Pairing a Minibinder with a Strand of a DUF1643 Protein

An exposed β-strand presents a row of backbone amides and carbonyls that water satisfies perfectly well. A binder must replace that water with hydrogen bonds of its own while finding room for its side chains among the polar and nonpolar groups nearby. This was the problem posed by the C-terminal stretch of a DUF1643 domain-containing protein from Lachnospira eligens. All structures and outcomes described here came from computation, and none from experiment.

Target sequence: MESKKEQLITEVVYQGNHTYEIKKTIDGFKGDKAILIGLYPTVDGDNITKIDSTQLHLINHMKELGLNEVRIMNLYSEVFDRKPTTSQLTYDKENFEYITQAVNTAGEYKLIIAYGSSHSSNKTTNTLKKNLLEAISNSKAKDRVYQISSVAKF

Starting minibinder, 83 residues: QADYETTTALAPPGYSLSASGLLDRAANREVERRAIAAARRLKRERGAPIYLAPLLFPDGRPYFVVFDRRGRILERFPLELKQ

In silico complex, binder last:
């Protein structure tokens, strides 16, 4: 019979009802670090221990992905109680600058694009995706962009 | 014999062809066999997990890609898409 302890550390960067980053760190596990970019957050500064479905999936797979730290950011920063409508998702310049500065200063972090094709008919979202991909292509992170995929393992 | 399992991994940049309908497995059977053989060989040589996925790269070129647990490409094998 054996016992083992691990720590999962959460840090949230927020202002008002905007969440700019949720950082998850596994203390005591050696691995790579990543920035993951989704669509919008569901956790705010009032309850940083809340785990949404994106966080749950990530936490459950971090070790098998070789990650001991993931900084979760999103195309939009405003937190809603329910799934927001397209019209509720509005551009936030401070959020875009937060992402681009993080990408440019994070060193050897892997960059995971997780927002997929969602809201593909929304002009604001399409412009934001385009501008983000352009900023990434002009950064040192351009060669460290990844996707999470189902693959054969040997 | 069970030669491998499906899992979640960080894959190299590219569009996954596994569920796309664009991958004609019959037309690419020999190339897939070569990629699987390479993955098994690399598993033996490195003593670590080896992954395989059919990917369409941004330049429009499709491959069976053999890669390590960190997403580093080890070998790749050109494949043909359905017309």
């Amino acid at each position: 019979m054996e016992s083992k302890k691990e720590q999962l550390i959460t840090e949230v960067v927020y202002q008002g009802n905007h969440t700019y980053e949720i950082k998850k760190t596994i203390d005591g596990f050696k691995g790579d670090k990543a920035i993951l970019i989704g669509l919008y957050p569901t956790v705010d500064g009032d309850n940083i221990t809340k785990i949404d479905s994106t966080q749950l999936h990530l936490i459950n797979h971090m070790k098998e992905l070789g990650l001991n730290e993931v900084r979760i950011m999103n195309l939009y920063s405003e937190v809603f109680d329910r799934k927001p409508t397209t019209s509720q998702l509005t551009y936030d310049k401070e959020n875009f600058e937060y992402i681009t500065q993080a990408v440019n200063t994070a060193g050897e972090y892997k960059l995971i694009i997780a927002y997929g094709s969602s809201h593909s008919s929304n002009k604001t979202t399409n412009t934001l995706k385009k501008n983000l991909l352009e900023a990434i292509s002009n950064s040192k992170a351009k060669d460290r962009v990844y996707q999470i995929s189902s693959v054969a393992k040997f | 014999q069970a030669d491998y399992e499906t899992t979640t991994a960080l894959a190299p940049p590219g569009y996954s062809l596994s569920a796309s309908g664009l991958l004609d497995r019959a037309a690419n059977r020999e190339v897939e066999r070569r990629a699987i053989a390479a993955a098994r060989r690399l598993k033996r040589e490195r003593g670590a997990p080896i992954y395989l996925a059919p990917l369409l790269f941004p330049d429009g070129r499709p491959y069976f890609v053999v890669f390590d647990r960190r997403g580093r490409i080890l070998e790749r094998f050109p494949l043909e898409l359905k017309q």

In the starting model, the binder's first strand ran antiparallel to the target's, with Glu5, Thr7, Ala9 and Ala11 making backbone hydrogen bonds to target Lys153, Val151, Ser149 and Gln147, respectively. Ile50 and Leu52 of the binder's second strand paired with target Phe154 and Ala152, and its second helix lay against the Phe154 ring. A script chose the substitutions, and each variant was compared with the baseline, the best design up to that point, which was initially the starting sequence.

The variant I50M/G71Y scored below the baseline. Binder Ile50 had paired with the backbone of target Phe154, while Gly71, in a loop, only grazed target Tyr146. The variant could not be placed on the target with confidence. Losing a strand-favoring β-branched residue or crowding a glycine loop with a ring could each have been responsible.

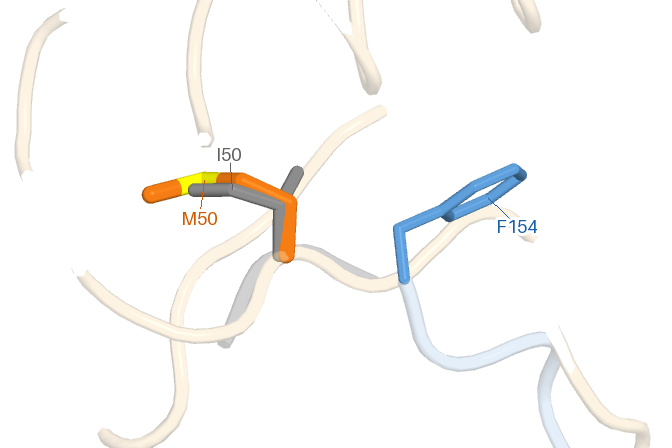
I50M near target Phe154, with the variant laid onto the earlier pose, the old side chain in gray, the new one in orange and target residues in blue. Only one of the repeated predictions is pictured each time, with dashes for its possible hydrogen bonds; the text follows the consensus of the predictions, so the two can differ.

T8L/Y15E was predicted to bind far better. In the binder's first strand, Thr8 had rested against His61 of a target helix; leucine kept that contact and also reached target Ile148. At loop position 15, glutamate only brushed target Gln147, as tyrosine had. A longer, nonpolar side chain bridging the target's helix and strand was the likelier source of the gain, although it was not tested alone. Both substitutions entered the baseline.

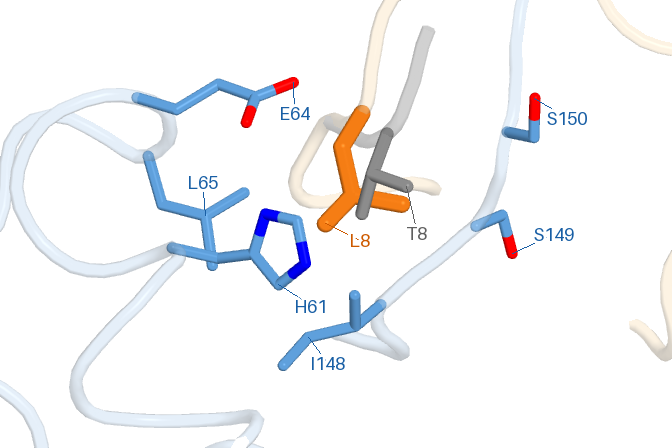
T8L among target His61, Glu64, Leu65 and Ile148.

T7V/A9E ranked far lower. The binder's strand slipped by two residues, so that position 7 paired with target Ser149 instead of Val151, and position 9 with Gln147 instead of Ser149. Glu9 also formed a hydrogen bond to Ser149, but binder Leu8 lost target His61, and binder Leu10 lost target Leu65 and Ile112. Backbone bonds can form in more than one register, and this register apparently cost the strand much of its side-chain packing.

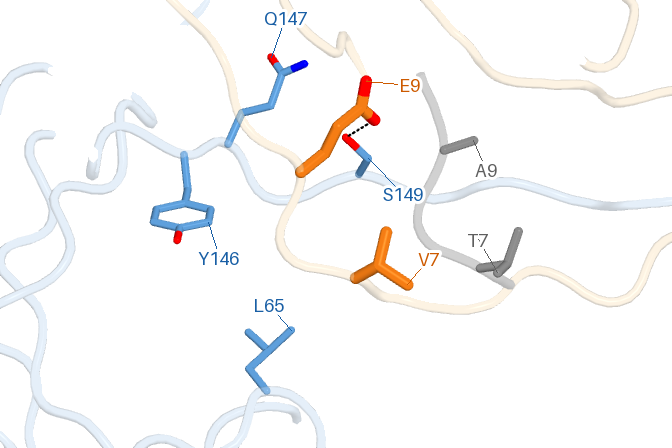
T7V/A9E with target Leu65, Tyr146, Gln147 and Ser149, the old binder laid onto the new pose.

D3E/I36R was predicted to diminish binding greatly. Binder position 3 stayed at the fringe of target Lys153 and Phe154, and Arg36, in the second helix, lay against Phe154 as isoleucine had. Elsewhere, binder Leu8 lost touch with target Ile148. A charged side chain may have been a poorer cover for the ring, but the contacts did not clearly account for so large a drop.

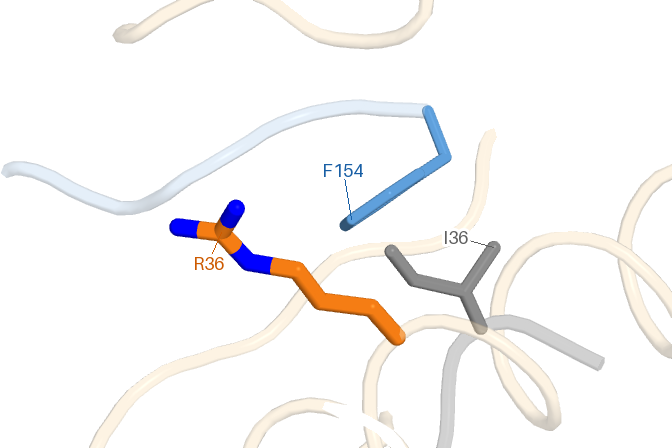
I36R beside target Phe154.

On its own, L8P scored far below the baseline. Where binder Leu8 had spanned target His61 and Ile148, proline touched His57 and His61 and no longer reached Ile148. Binder Thr6 picked up a contact with target Ser150, to little avail. Proline is short and fits poorly within a strand, so it probably gave up both reach and regular backbone geometry.

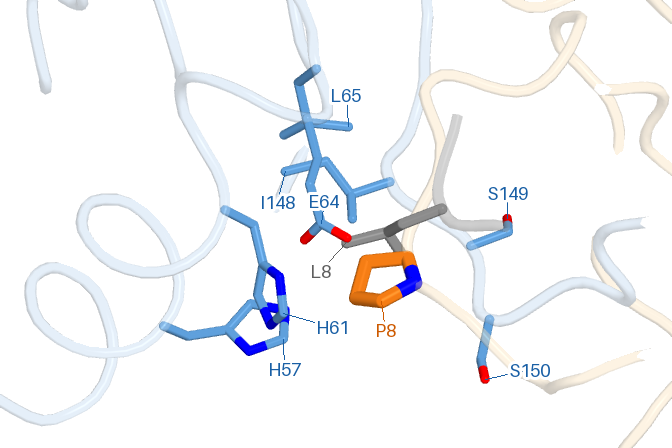
L8P with target His57, His61, Leu65 and Ile148.

A11M/I50K was predicted to bind much worse. Binder Ala11 and Ile50 had paired with target Gln147 and Phe154, at opposite ends of the interface, and the variant had no reliable pose. Methionine and lysine can make the same backbone bonds, so the trouble presumably lay in the bulk of one or the length and charge of the other.

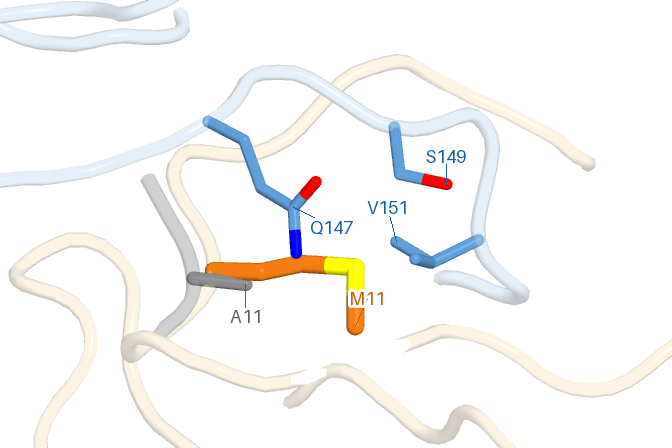
A11M near target Gln147, Ser149 and Val151.

Y4F/P13A ranked lower than the baseline. Binder Phe4 lay against target Ala152 and Phe154 just as tyrosine had. Pro13, in the loop after the first strand, had scarcely met the target, whereas alanine, which has a free amide NH, made a backbone hydrogen bond with target Val145 and leaned on that residue. The added contacts did not explain the decline.

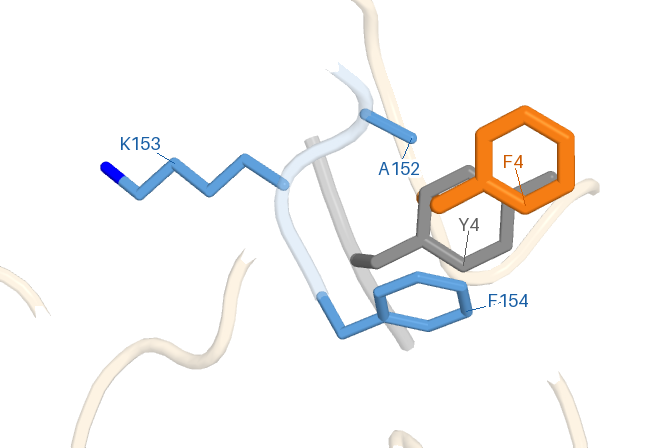
Y4F with target Ala152, Lys153 and Phe154.

The pair Y4F/A9P was predicted to be very harmful. Binder Tyr4 had covered target Ala152 and Phe154, and Ala9 had paired with target Ser149, but no dependable arrangement emerged for the variant. Since Phe4 had kept its contacts in the preceding variant, suspicion fell on proline, which removed a backbone hydrogen-bond donor from the middle of the paired strand.

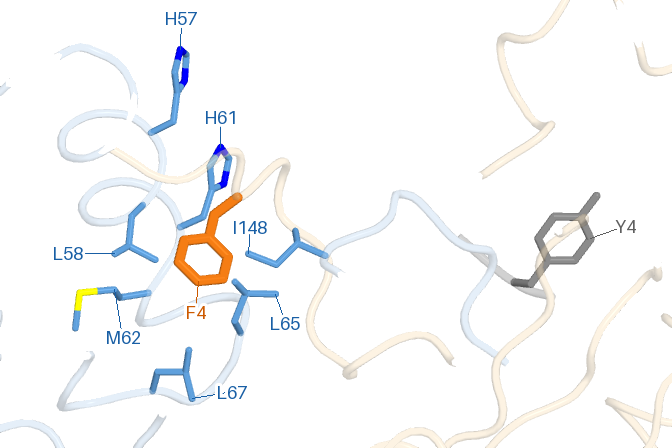
Y4F in the variant laid onto the earlier pose, with target His57, Leu58, His61 and Leu65.

L10M/P49K also scored far below the baseline. Binder Leu10 had nestled among target Leu65, Ile112 and Tyr146, and loop residue Pro49 had rested on target Lys153. The binding mode became uncertain. Flexible methionine may have filled the hydrophobic patch less well than branched leucine, or the new lysine may have loosened the loop and set like charges side by side.

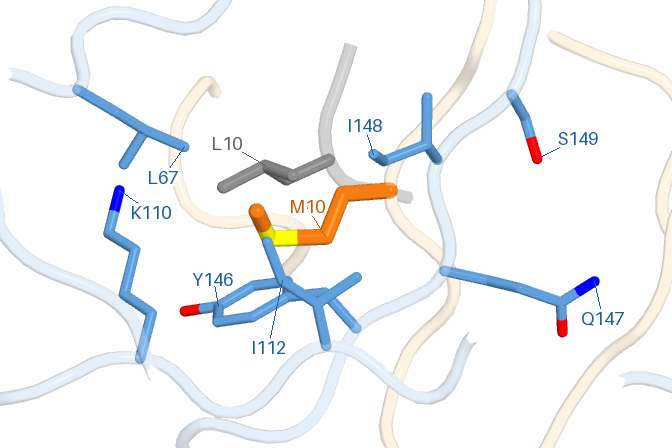
L10M in the variant laid onto the earlier pose, near target Lys110, Ile112 and Tyr146.

The single substitution P12L was predicted to weaken binding sharply. Binder Pro12, at the end of the first strand, had made only glancing contact with target Gln147, yet with leucine there the complex could not be modelled confidently. Direct contacts offered no explanation; the proline ring may have shaped the chain where the strand gave way to a loop.

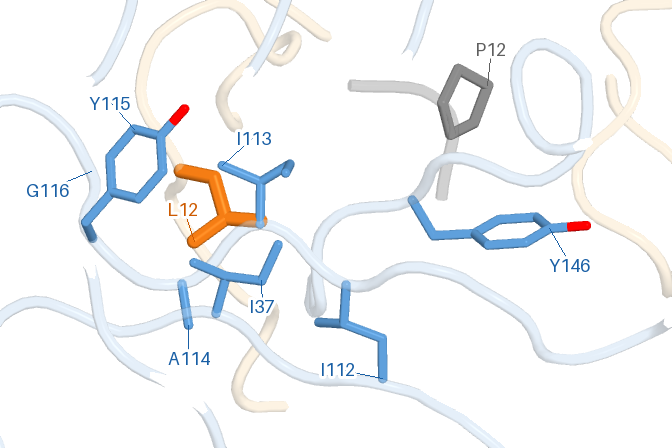
P12L in the variant laid onto the earlier pose, with target Ile112, Ala114 and Tyr146.

A11L ranked far lower as well. The backbone bond from binder Ala11 to target Gln147 gave way to an unresolved pose. Here the substitution stood alone, and together with the earlier methionine variant it suggested that position 11 had little room for more than a methyl group.

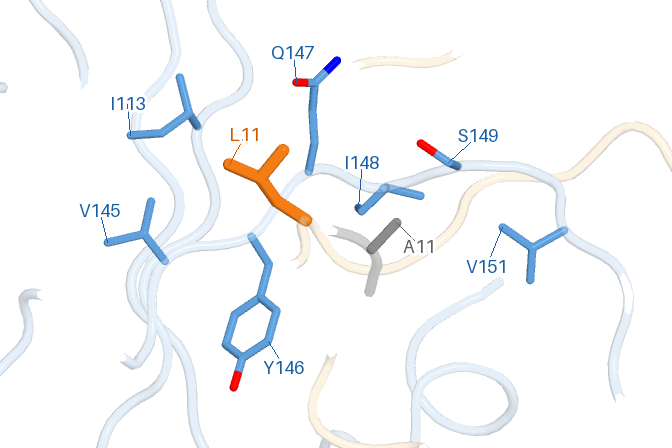
A11L in the variant laid onto the earlier pose, near target Tyr146, Gln147 and Ser149.

E5Y/A11E was predicted to bind far worse. Binder Glu5 and Ala11 had paired with target Lys153 and Gln147, and again no trustworthy pose was found. Tyrosine removed a negative charge near the target lysine, which may have mattered. Glutamate, however, was another enlargement of position 11, so crowding there could have sufficed.

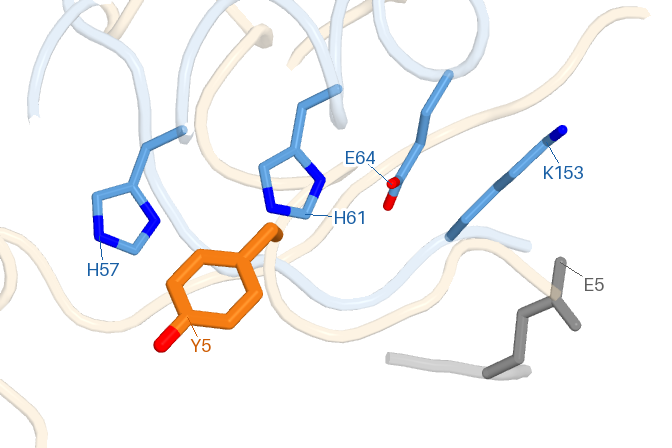
E5Y in the variant laid onto the earlier pose, with target His57, His61, Glu64 and Lys153.

T6V/L52W scored well below the baseline, a large loss. Binder Thr6 had only skimmed target Ser150 and Val151, while Leu52 had both paired with target Ala152 and supported the Phe154 ring. The variant's placement was unreliable. Valine is close to threonine in size, which made the bulky indole the more plausible cause, though the two were not separated.

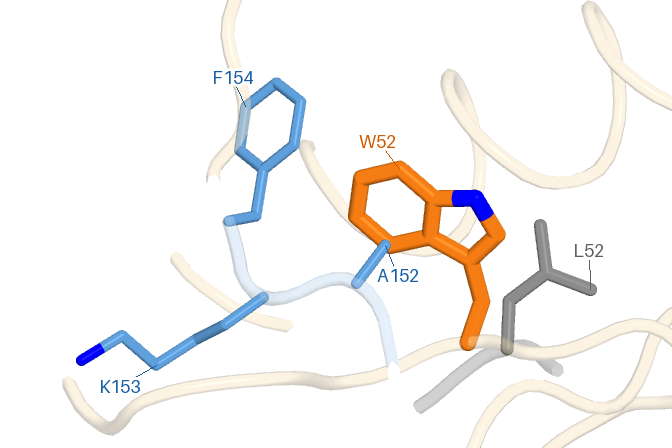
L52W with target Ala152, Lys153 and Phe154.

P13A/F57D was predicted to boost binding. As before, binder Ala13 gained a backbone hydrogen bond and packing with target Val145, which proline had hardly touched. This time the backbones of binder Pro12 and Ser16 also bonded to target Gln147, and Ser16 bonded to target Ser149. Position 57, in the second strand, had no persistent target contact as either residue. The loop seemed to have settled against the target, but P13A had also appeared in a lower-ranking variant, so the credit belonged to the pair. Both were carried forward.

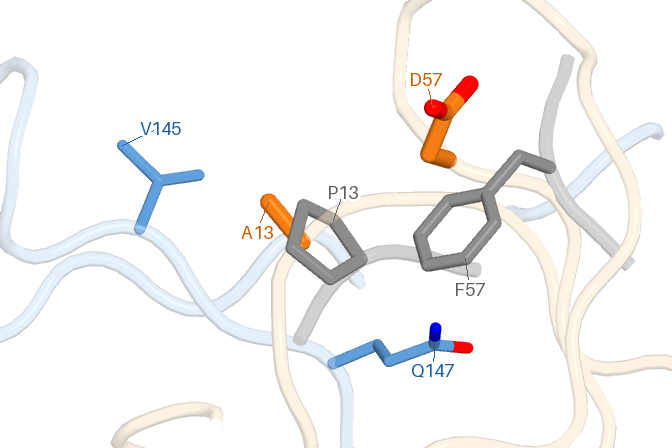
P13A/F57D with target Val145 and Gln147.

A53L scored above this new baseline. Binder position 53, in the second strand, touched target Val151 both before and after, and leucine probably buried more of the valine's nonpolar surface. A hydrogen bond from binder Ser18 to the backbone of target Ser150 was lost, evidently at an affordable cost. Leu53 was retained.

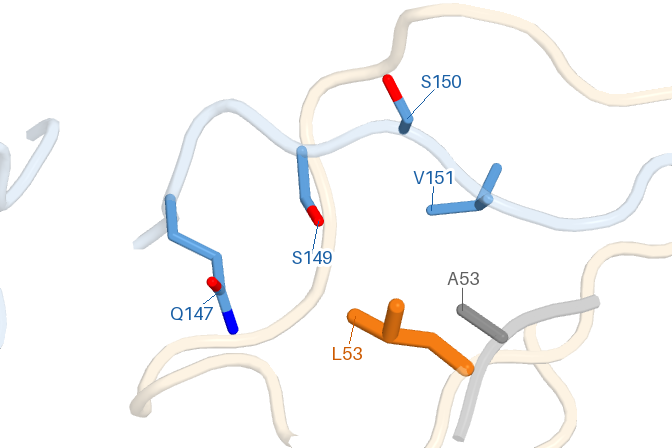
A53L with target Gln147, Ser149, Ser150 and Val151.

Y51N was predicted to bind far worse. The ring of binder Tyr51, in the second strand, had lain across target Val151 and Lys153; asparagine instead hydrogen-bonded to the backbone of target Ala152. The binder shifted, gaining contacts that included a bond from its Arg69 to target His61, but its Tyr4 left Ala152 and Phe154, and its Glu5 no longer paired with Lys153. A small polar group apparently could not replace the broad aromatic surface that steadied this end of the interface.

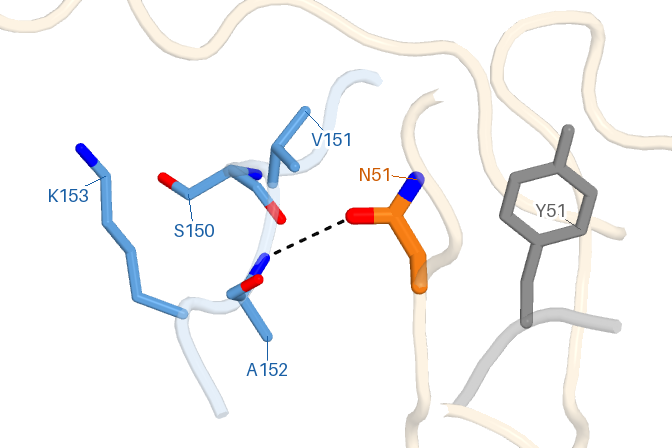
Y51N with target Ser150, Val151, Ala152 and Lys153.

L8F/L10Q ranked far below the baseline. Binder Leu8 had been in contact with target His61, Ile148 and Ser149, and Leu10 with target Leu65, Lys110, Ile112 and Tyr146. No convincing pose remained. Phenylalanine may have been too large for the space between helix and strand, and glutamine brought a polar amide to a largely hydrophobic patch; either could have been decisive.

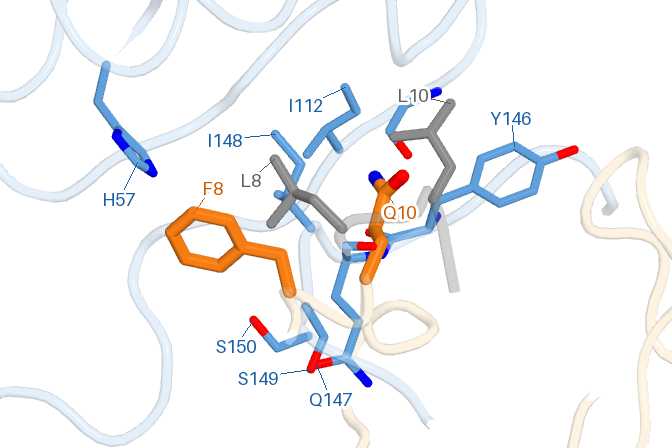
L8F/L10Q in the variant laid onto the earlier pose, with target His57, Ile112, Tyr146 and Ile148.

The best design overall carried T8L/P13A/Y15E/A53L/F57D. It ranked far higher than the starting sequence, and its predicted interface was confident. The original strand pairing now extended to target Val145, and binder Glu15 rested against target Ser117.

Final sequence: QADYETTLALAPAGESLSASGLLDRAANREVERRAIAAARRLKRERGAPIYLLPLLDPDGRPYFVVFDRRGRILERFPLELKQ

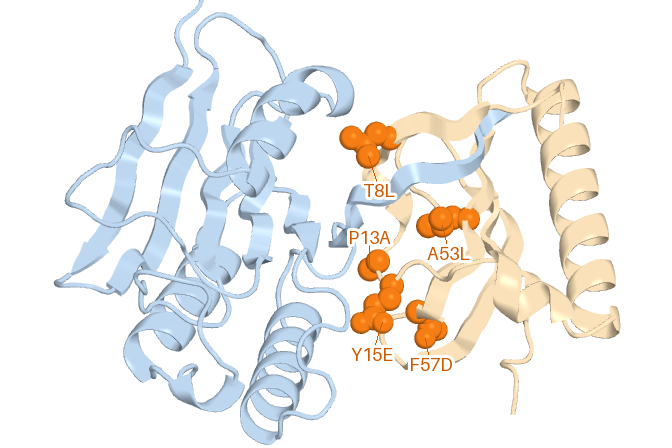
The final complex, with the target in pale blue, the binder in pale orange and the side chains that differ from the start as orange spheres.

For this target, the predictions favored a binder strand paired in register through positions 5, 7, 9 and 11, with leucines at 8 and 10 reaching toward target His61, Ile148, Leu65, Ile112 and Tyr146. They favored a small residue at 11 and proline at 12 and, together with Asp57, an alanine at 13 able to bond to target Val145. Target Val151 was best served by an aromatic residue at binder position 51 and leucine at 53, while target Phe154 stayed enclosed by binder Tyr4, Ile36, Leu52 and their neighbors, with Ile50 pairing to its backbone. The clearest things to avoid were proline at 8, added bulk at 11, leucine at 12 and a small polar residue at 51. Paired substitutions argued more tentatively against proline at 9, a polar residue at 10, and new charge or bulk around Phe154.